# Fitting a nanobody to a helix and its flanking loops

The target is a bacterial TtsA-like protein with a glycoside hydrolase family 108 domain. Its site poses a problem of mixed chemistry: small hydrophobic patches lie among charged side chains and exposed backbone, and a binder has to cover the patches without stranding polar groups away from water. All structures and outcomes here are model predictions, untested by experiment.

Target sequence: MDNFERSIAFILRHEGGYVNDPRDPGGETNFGISKRAYPYLDIKGLTVEDAKIIYKKDYWDKAGCGALEWPLCLVHFDACVNLGIARATEIKAKAFNWTDYLFLRIEHYNNLRKPEYLRGWINRTLDLWKEVKKEG

Starting nanobody: EVQLVESGGGLVQPGGSLRLSCAASDYTVSGKLMGWYRQAPGKGREFVAAIDSEDLTVYADSVKGRFTISRDNSKNTVYLQMNSLRAEDTAVYYCAAESGYTNLLNYWGQGTQVTVSS

This is the structural model for those sequences.
């Protein structure tokens, strides 16, 4: 399994399916892809393959993840999806290794001072650590 | 062996400008993550700016709007244009480059001193 397919499988396990919560400022979402971010897309009608194309084009390729070795490619890709490419690139530029990257990401979340989201952010970062730790 | 040589530092008045250069040898800057760090006396190393393999630029909040990172592939050189300099910008500035082994900023230059003083 190539690094993108391996990485996108992790992303999709954590993003969930179609949701249209009127309290969510992002609007309807599917596979973690929001109407706010993609106002021209039929969010409800997105397939898994549509989602993979969007993530590859707008995150993986734009962030240069294909040139990175495992596990850094997944670590960086997931950060790009969750924090945006610019913030993720800043964290990557500060990291000494992929483990340090994960700690810097946790520090970033803690500094946002949003306790209602912090547990979920920590859990996702821990799941990422478990995924990459068992791999060479 | 990879070498990164910084130049362009010096003494400048507040509000002034400097351009730092990082010339690379035995290393190709094109398509690489490259960055600038600084270290003031008695402080730890601080991130300043980076340019990634896709030419996306990122900056520390303290320098946004004042500093610009760029690269010139024909000269194999990375630049830091520093405008509107302040006393708190006084530091040794280091160029850093992506290692092929880690894909992270693990190669370092010797640094160049920037002093902002009246």
């Amino acid at each position: 399994m190539d690094n993108f397919e391996r990485s996108i499988a992790f992303i999709l396990r954590h993003e969930g399916g179609y949701v249209n919560d009127p309290r969510d400022p992002g609007g309807e979402t599917n596979f973690g892809i929001s109407k706010r971010a993609y106002p021209y897309l039929d969010i409800k009608g997105l397939t898994v393959e549509d989602a993979k194309i969007i993530y590859k084009k707008d995150y993986w390729d734009k962030a240069g993840c294909g040139a990175l070795e495992w596990p850094l490619c997944l670590v960086h890709f997931d950060a790009c999806v969750n924090l945006g490419i610019a913030r993720a690139t800043e964290i990557k530029a500060k990291a000494f290794n992929w483990t340090d990257y994960l700690f810097l990401r946790i520090e970033h979340y803690n500094n946002l001072r949003k306790p209602e989201y912090l547990r979920g952010w920590i859990n996702r970062t821990l799941d990422l650590w478990k995924e990459v730790k068992k791999e060479g | 062996e990879v070498q990164l040589v910084e130049s362009g530092g010096g003494l400048v008045q507040p509000g002034g400008s400097l351009r730092l250069s990082c010339a690379a040898s035995d290393y190709t800057v094109s398509g690489k993550l490259m960055g600038w760090y600084r270290q003031a006396p008695g402080k730890g190393r601080e991130f300043v700016a980076a340019i990634d393999s896709e030419d996306l630029t990122v900056y520390a909040d303290s320098v946004k709007g004042r500093f610009t990172i760029s690269r010139d592939n024909s000269k194999n050189t990375v630049y830091l244009q520093m405008n509107s300099l302040r006393a708190e910008d006084t530091a040794v500035y280091y160029c850093a480059a992506e290692s092929g082994y880690t894909n992270l900023l693990n190669y370092w230059g010797q640094g160049t001193q920037v002093t902002v003083s009246s």

Numbering runs sequentially along each chain, without an antibody scheme. The binder's CDR2 and framework lie against the target helix spanning I85 to K94, while CDR3 reaches the loops around target L68 and F96. Every swap is in the binder, and each trial is compared with the parent sequence, the best design up to that point.

## The helix face and neighbouring loops

Trial 1 swaps V to W at position 58. For this variant, predicted affinity declines sharply. The CDR2 valine sits against target A86, T89 and E90, and with tryptophan the model cannot place the binder reliably. An indole is probably too large for that space.

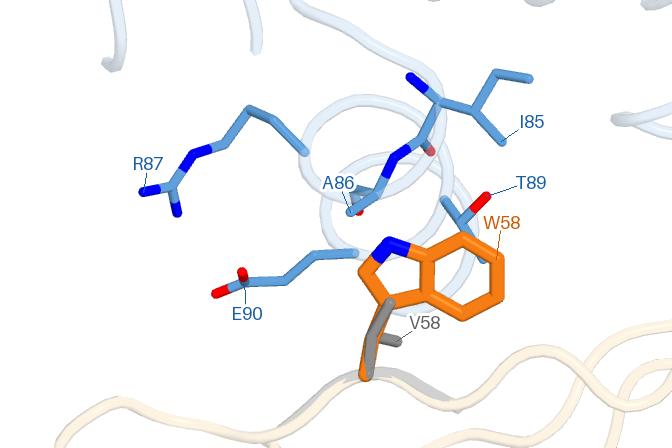
V to W at position 58, laid onto the parent's pose near target A86, T89 and E90, with the old side chain gray, the new one orange and target residues blue. Throughout, dashed lines are the polar contacts of just the one model drawn; the text follows the consensus of the predictions, so the two can differ.

In trial 2, the binder is altered by E to Q at position 54, N to I at position 103 and L to W at position 104. Its predicted grip loosens greatly. In the parent, binder E54 touches target G64, and binder N103 rests on target L68 while hydrogen-bonding to the backbone of E69. Binder L104 nestles among target L72, K92, A95, F96 and N97. No dependable pose survives, perhaps through crowding or the lost amide, but the swaps cannot be separated.

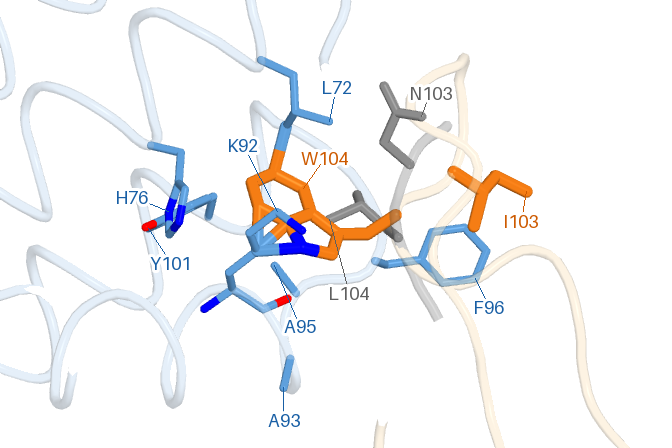
L to W at position 104 and N to I at position 103, with target L72, K92, A95 and F96.

Trial 3 combines D to M at position 52, L to G at position 56 and L to F at position 105. Predicted affinity turns out far lower. The original side chains all meet the target helix: binder D52 at T89, L56 at I85 and T89, and L105 at A93. Reshaping them together may spoil that fit, and the variant's placement is uncertain.

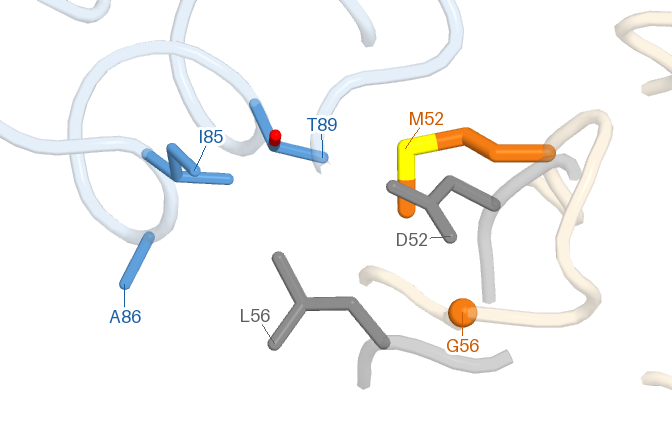
L to G at position 56 and D to M at position 52, with target I85, A86 and T89.

## The loop edges

The short version for trial 4, N to Q at position 106: likely better binding. The CDR3 asparagine only grazes target F96, whereas glutamine hydrogen-bonds to its backbone. One extra methylene seems to bring the amide within reach. This variant becomes the parent sequence.

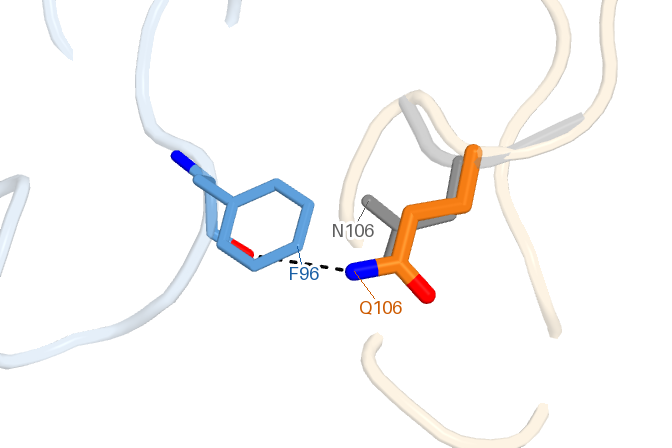
N to Q at position 106, beside target F96.

For trial 5, E to P at position 54, predicted affinity declines. Glutamate's contact with target G64 gives way to proline brushing K62, and the pose shifts. Binder L33 settles against target K92 and A93, and binder D52 gains a salt bridge to K92. However, binder N103 loses its contact with target L68 and its hydrogen bonds to E69 and K92, which may outweigh those gains.

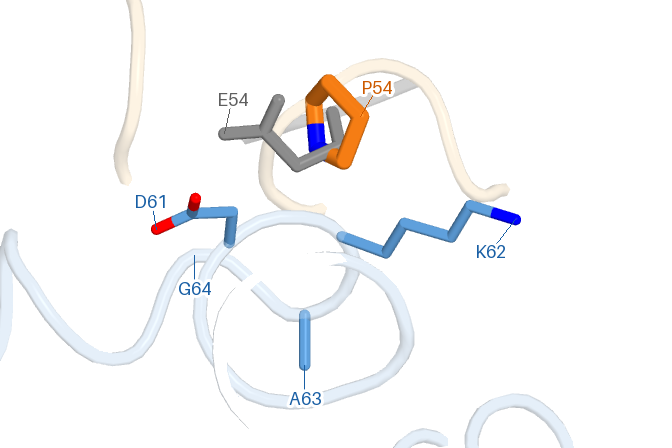
E to P at position 54, with target D61, K62, A63 and G64.

## CDR2 and CDR3 across the site

Trial 6 alters the binder by S to L at position 53, V to D at position 58 and L to D at position 104. Its modelled grip is much weakened, and no credible pose emerges. The serine only skims target G64, but the valine and leucine cover the helix and the L72 and F96 patch. Burying carboxylates there is plausibly costly, especially next to target E90.

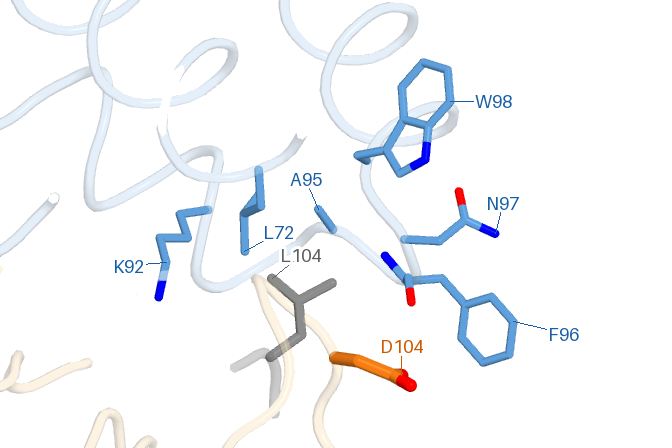
L to D at position 104, laid onto the parent's pose among target L72, K92, A95 and F96.

Trial 7 brings L to V at position 56, N to F at position 103 and L to Y at position 104. Expected affinity comes out far lower, with the binding position unresolved. Valine shortens the reach toward target I85, while adjacent aromatic rings may overfill the space by target L68 and L72. Any of these could be responsible.

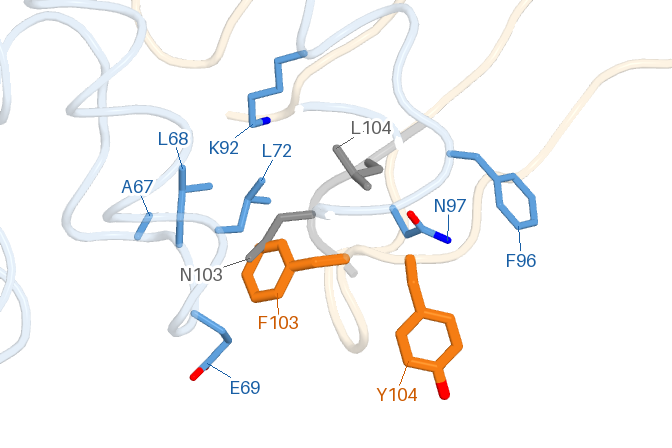
L to Y at position 104 and N to F at position 103, laid onto the parent's pose near target L68, E69, L72 and F96.

Trial 8 makes S to L at position 53, L to H at position 56 and V to A at position 58. In short, binding is likely much worse. Histidine puts a polar ring where leucine meets target I85, and alanine offers less surface to target A86 and T89. The combination may erode the hydrophobic contact, though no trustworthy pose confirms this.

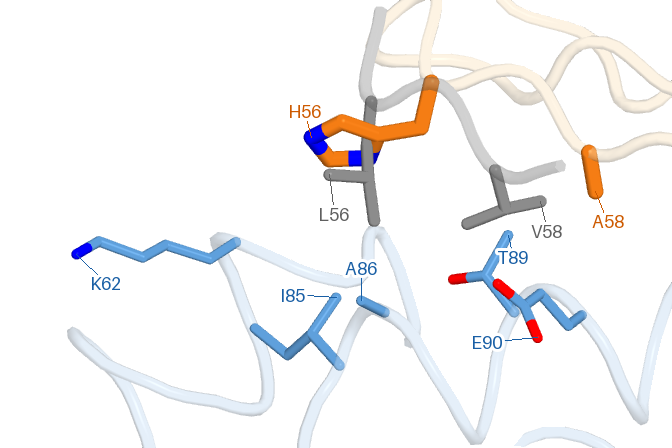
V to A at position 58 and L to H at position 56, with target I85, A86, T89 and E90.

## Around the target's L68 and E69 loop

For trial 9, N to M at position 103, computed affinity falls steeply and the model finds no convincing pose. This swap stands alone, so it implicates the position directly. Methionine is longer and cannot replace the amide's hydrogen bond to the target's E69 backbone, so both size and polarity may matter.

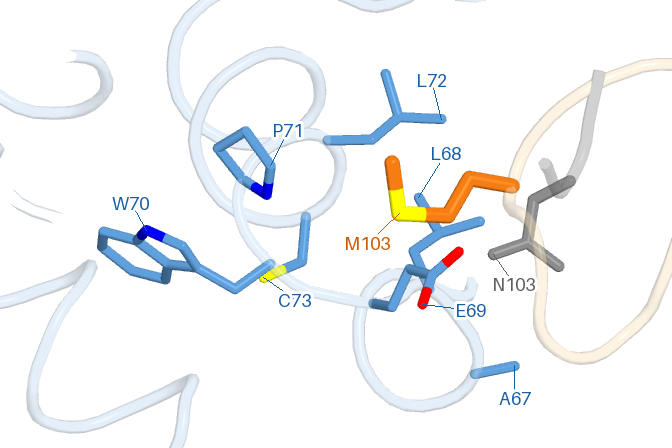
N to M at position 103, with target A67, L68, E69 and L72.

In trial 10, the binder takes E to P at position 54, N to G at position 103 and Q to N at position 106. Its predicted grip loosens. Glycine makes only glancing contact with target L68, L72 and K92, and the hydrogen bonds to target E69 and F96 disappear. Proline again brushes target K62, and the gains at binder L33 and D52 return. A pose does survive, hinting that a gap at 103 is easier to accommodate than extra bulk.

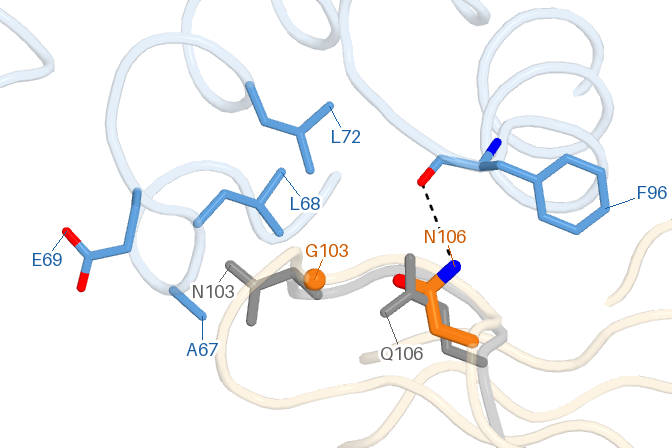
N to G at position 103 and Q to N at position 106, with target L68, E69, L72 and F96.

Trial 11 combines L to R at position 33, D to Q at position 52 and N to Q at position 103. Predicted affinity ends up far lower, without a reliable pose. Arginine replaces a light CDR1 contact with positive charge near target K92, just as the acid beside target T89 is removed. The longer amide at 103 may also fit poorly against target E69.

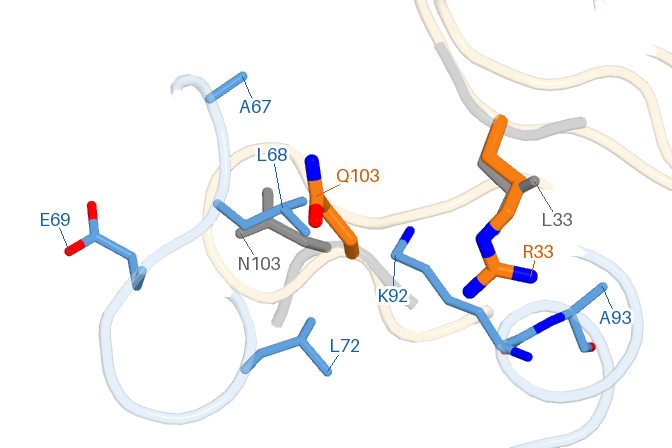
N to Q at position 103 and L to R at position 33, laid onto the parent's pose near target L68, E69, K92 and A93.

## Around target K92 and the rim

The short version for trial 12, with E to P at position 54, G to T at position 100 and Y to V at position 101: likely better binding. Proline lightly touches target D61, K62 and G64. Binder L33 again meets target K92 and A93, and binder D52 pairs with K92. Unlike in trial 5, binder N103 keeps its hold on target L68 and E69, losing only its backbone bond to K92.

Positions 100 and 101 make no steady target contact before or after, so contacts do not explain their role. Since proline alone does worse, one or both may help by shaping CDR3. All three swaps enter the parent sequence.

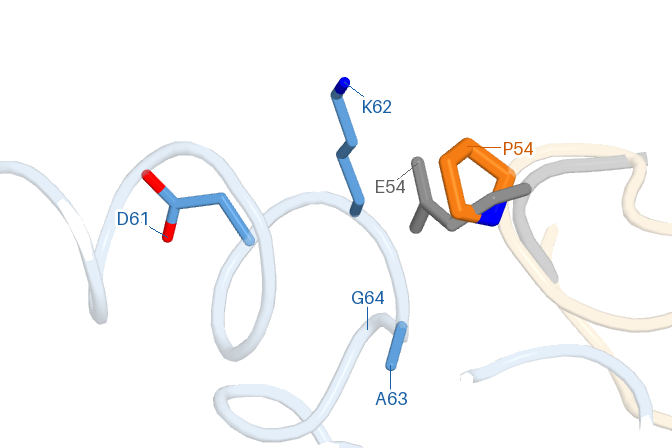
E to P at position 54, with target D61, K62, A63 and G64.

Trial 13 introduces L to A at position 33, D to S at position 52 and Y to H at position 59. For this variant, predicted affinity drops heavily. Alanine loses contact with target K92 and A93, while serine gives up the salt bridge and scarcely reaches T89. Position 59 grazes target E90 either way. A new salt bridge from binder D61 to target R87 and the restored backbone bond from binder N103 to target K92 apparently cannot compensate.

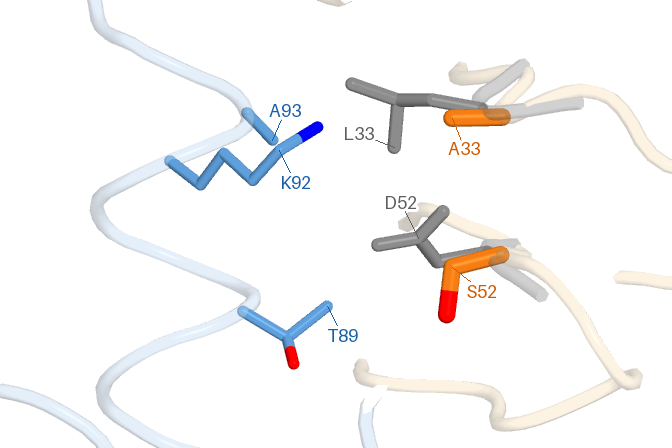
D to S at position 52 and L to A at position 33, with target T89, K92 and A93.

## CDR2 along the helix

In trial 14, the binder is altered by V to K at position 58. Its modelled grip slackens greatly, leaving no dependable pose. Lysine could in principle pair with target E90, but valine also fits against A86 and T89. Together with the tryptophan result, this suggests a spot suited to a compact nonpolar side chain.

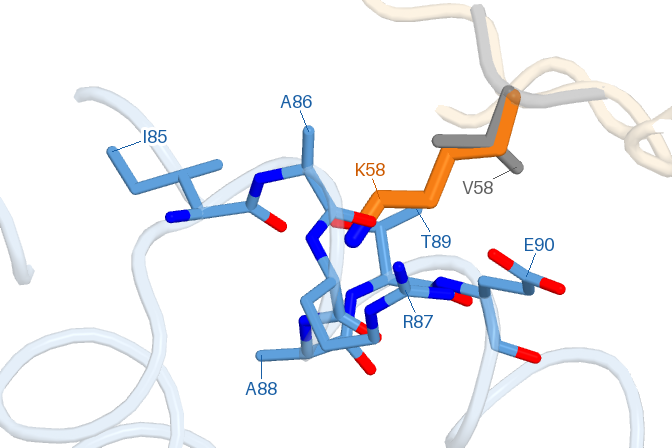
V to K at position 58, laid onto the parent's pose near target A86, T89 and E90.

Predicted affinity after trial 15, D to Y at position 52, turns out far lower. Tyrosine lies against target A63 and G64, abandoning T89 and the K92 salt bridge. Binder L33 also loses target K92, although binder N103 regains its backbone bond there. The charge pair and its neighbouring contacts seem worth more than the ring's new surface.

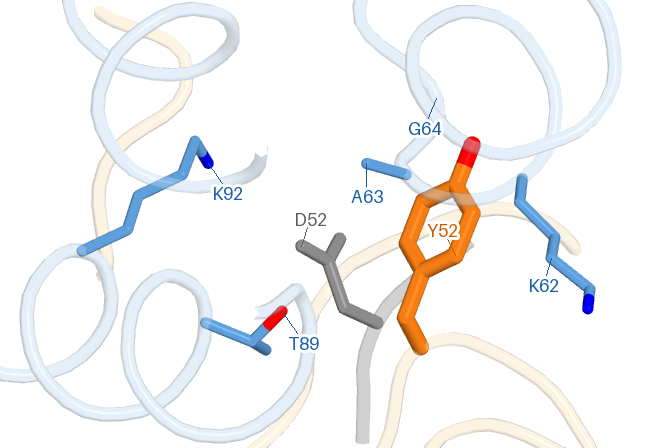
D to Y at position 52, with target A63, G64, T89 and K92.

Trial 16 swaps L to G at position 56. In brief, binding is likely much worse. The parent's leucine covers target I85, and without it the binder cannot be placed with confidence. Glycine removes hydrophobic surface and may also make CDR2 more flexible.

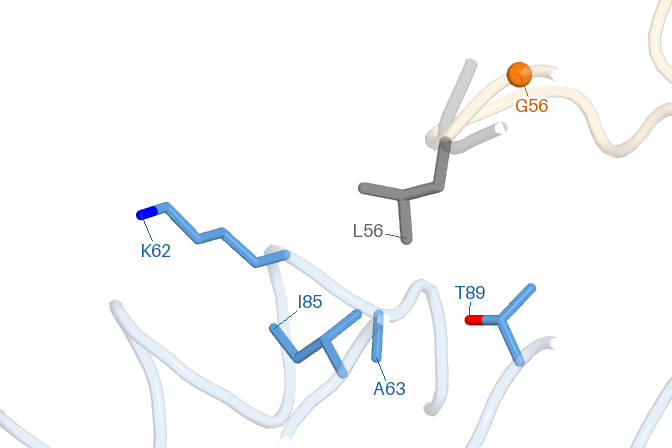
L to G at position 56, with target I85 and T89.

## What this target wants

The best design comes from trial 12 and carries P54, T100, V101 and Q106. It is predicted to bind far better than the starting nanobody, with moderate confidence in the modelled interface.

Final sequence: EVQLVESGGGLVQPGGSLRLSCAASDYTVSGKLMGWYRQAPGKGREFVAAIDSPDLTVYADSVKGRFTISRDNSKNTVYLQMNSLRAEDTAVYYCAAESTVTNLLQYWGQGTQVTVSS

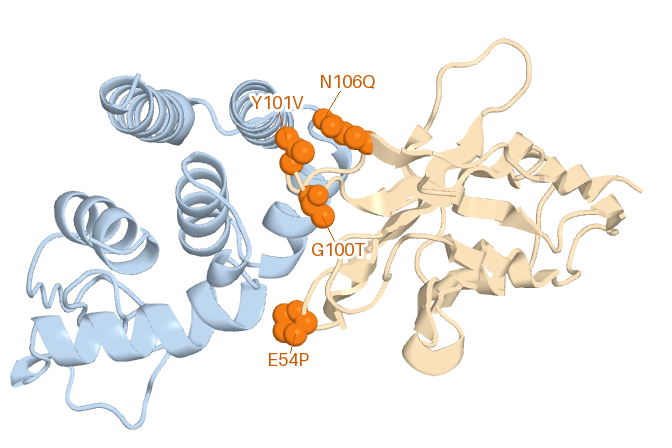
The final complex, with the target pale blue, the binder pale orange and side chains that differ from the start as orange spheres.

Along the target helix, the predictions favor aliphatic binder side chains: leucine at 56 against target I85 and compact valine at 58 against A86 and T89. At target K92, they favor binder aspartate at 52, with L33 alongside. Binder Y37, F47 and L105 also engage target A93, though none is varied alone.

At the loops, the predictions favor amides of the right length to meet target backbone: binder asparagine at 103 for E69 and glutamine at 106 for F96. Binder L104 occupies the patch by target L72 and F96, but its replacements all come with other swaps, so the case for leucine is less direct. Proline at 54 is favored only alongside the swaps at 100 and 101.

The predictions argue against bulk or charge at binder position 58, longer hydrophobic side chains at 103, an aromatic ring in place of the acid at 52, and removing the side chain at 56.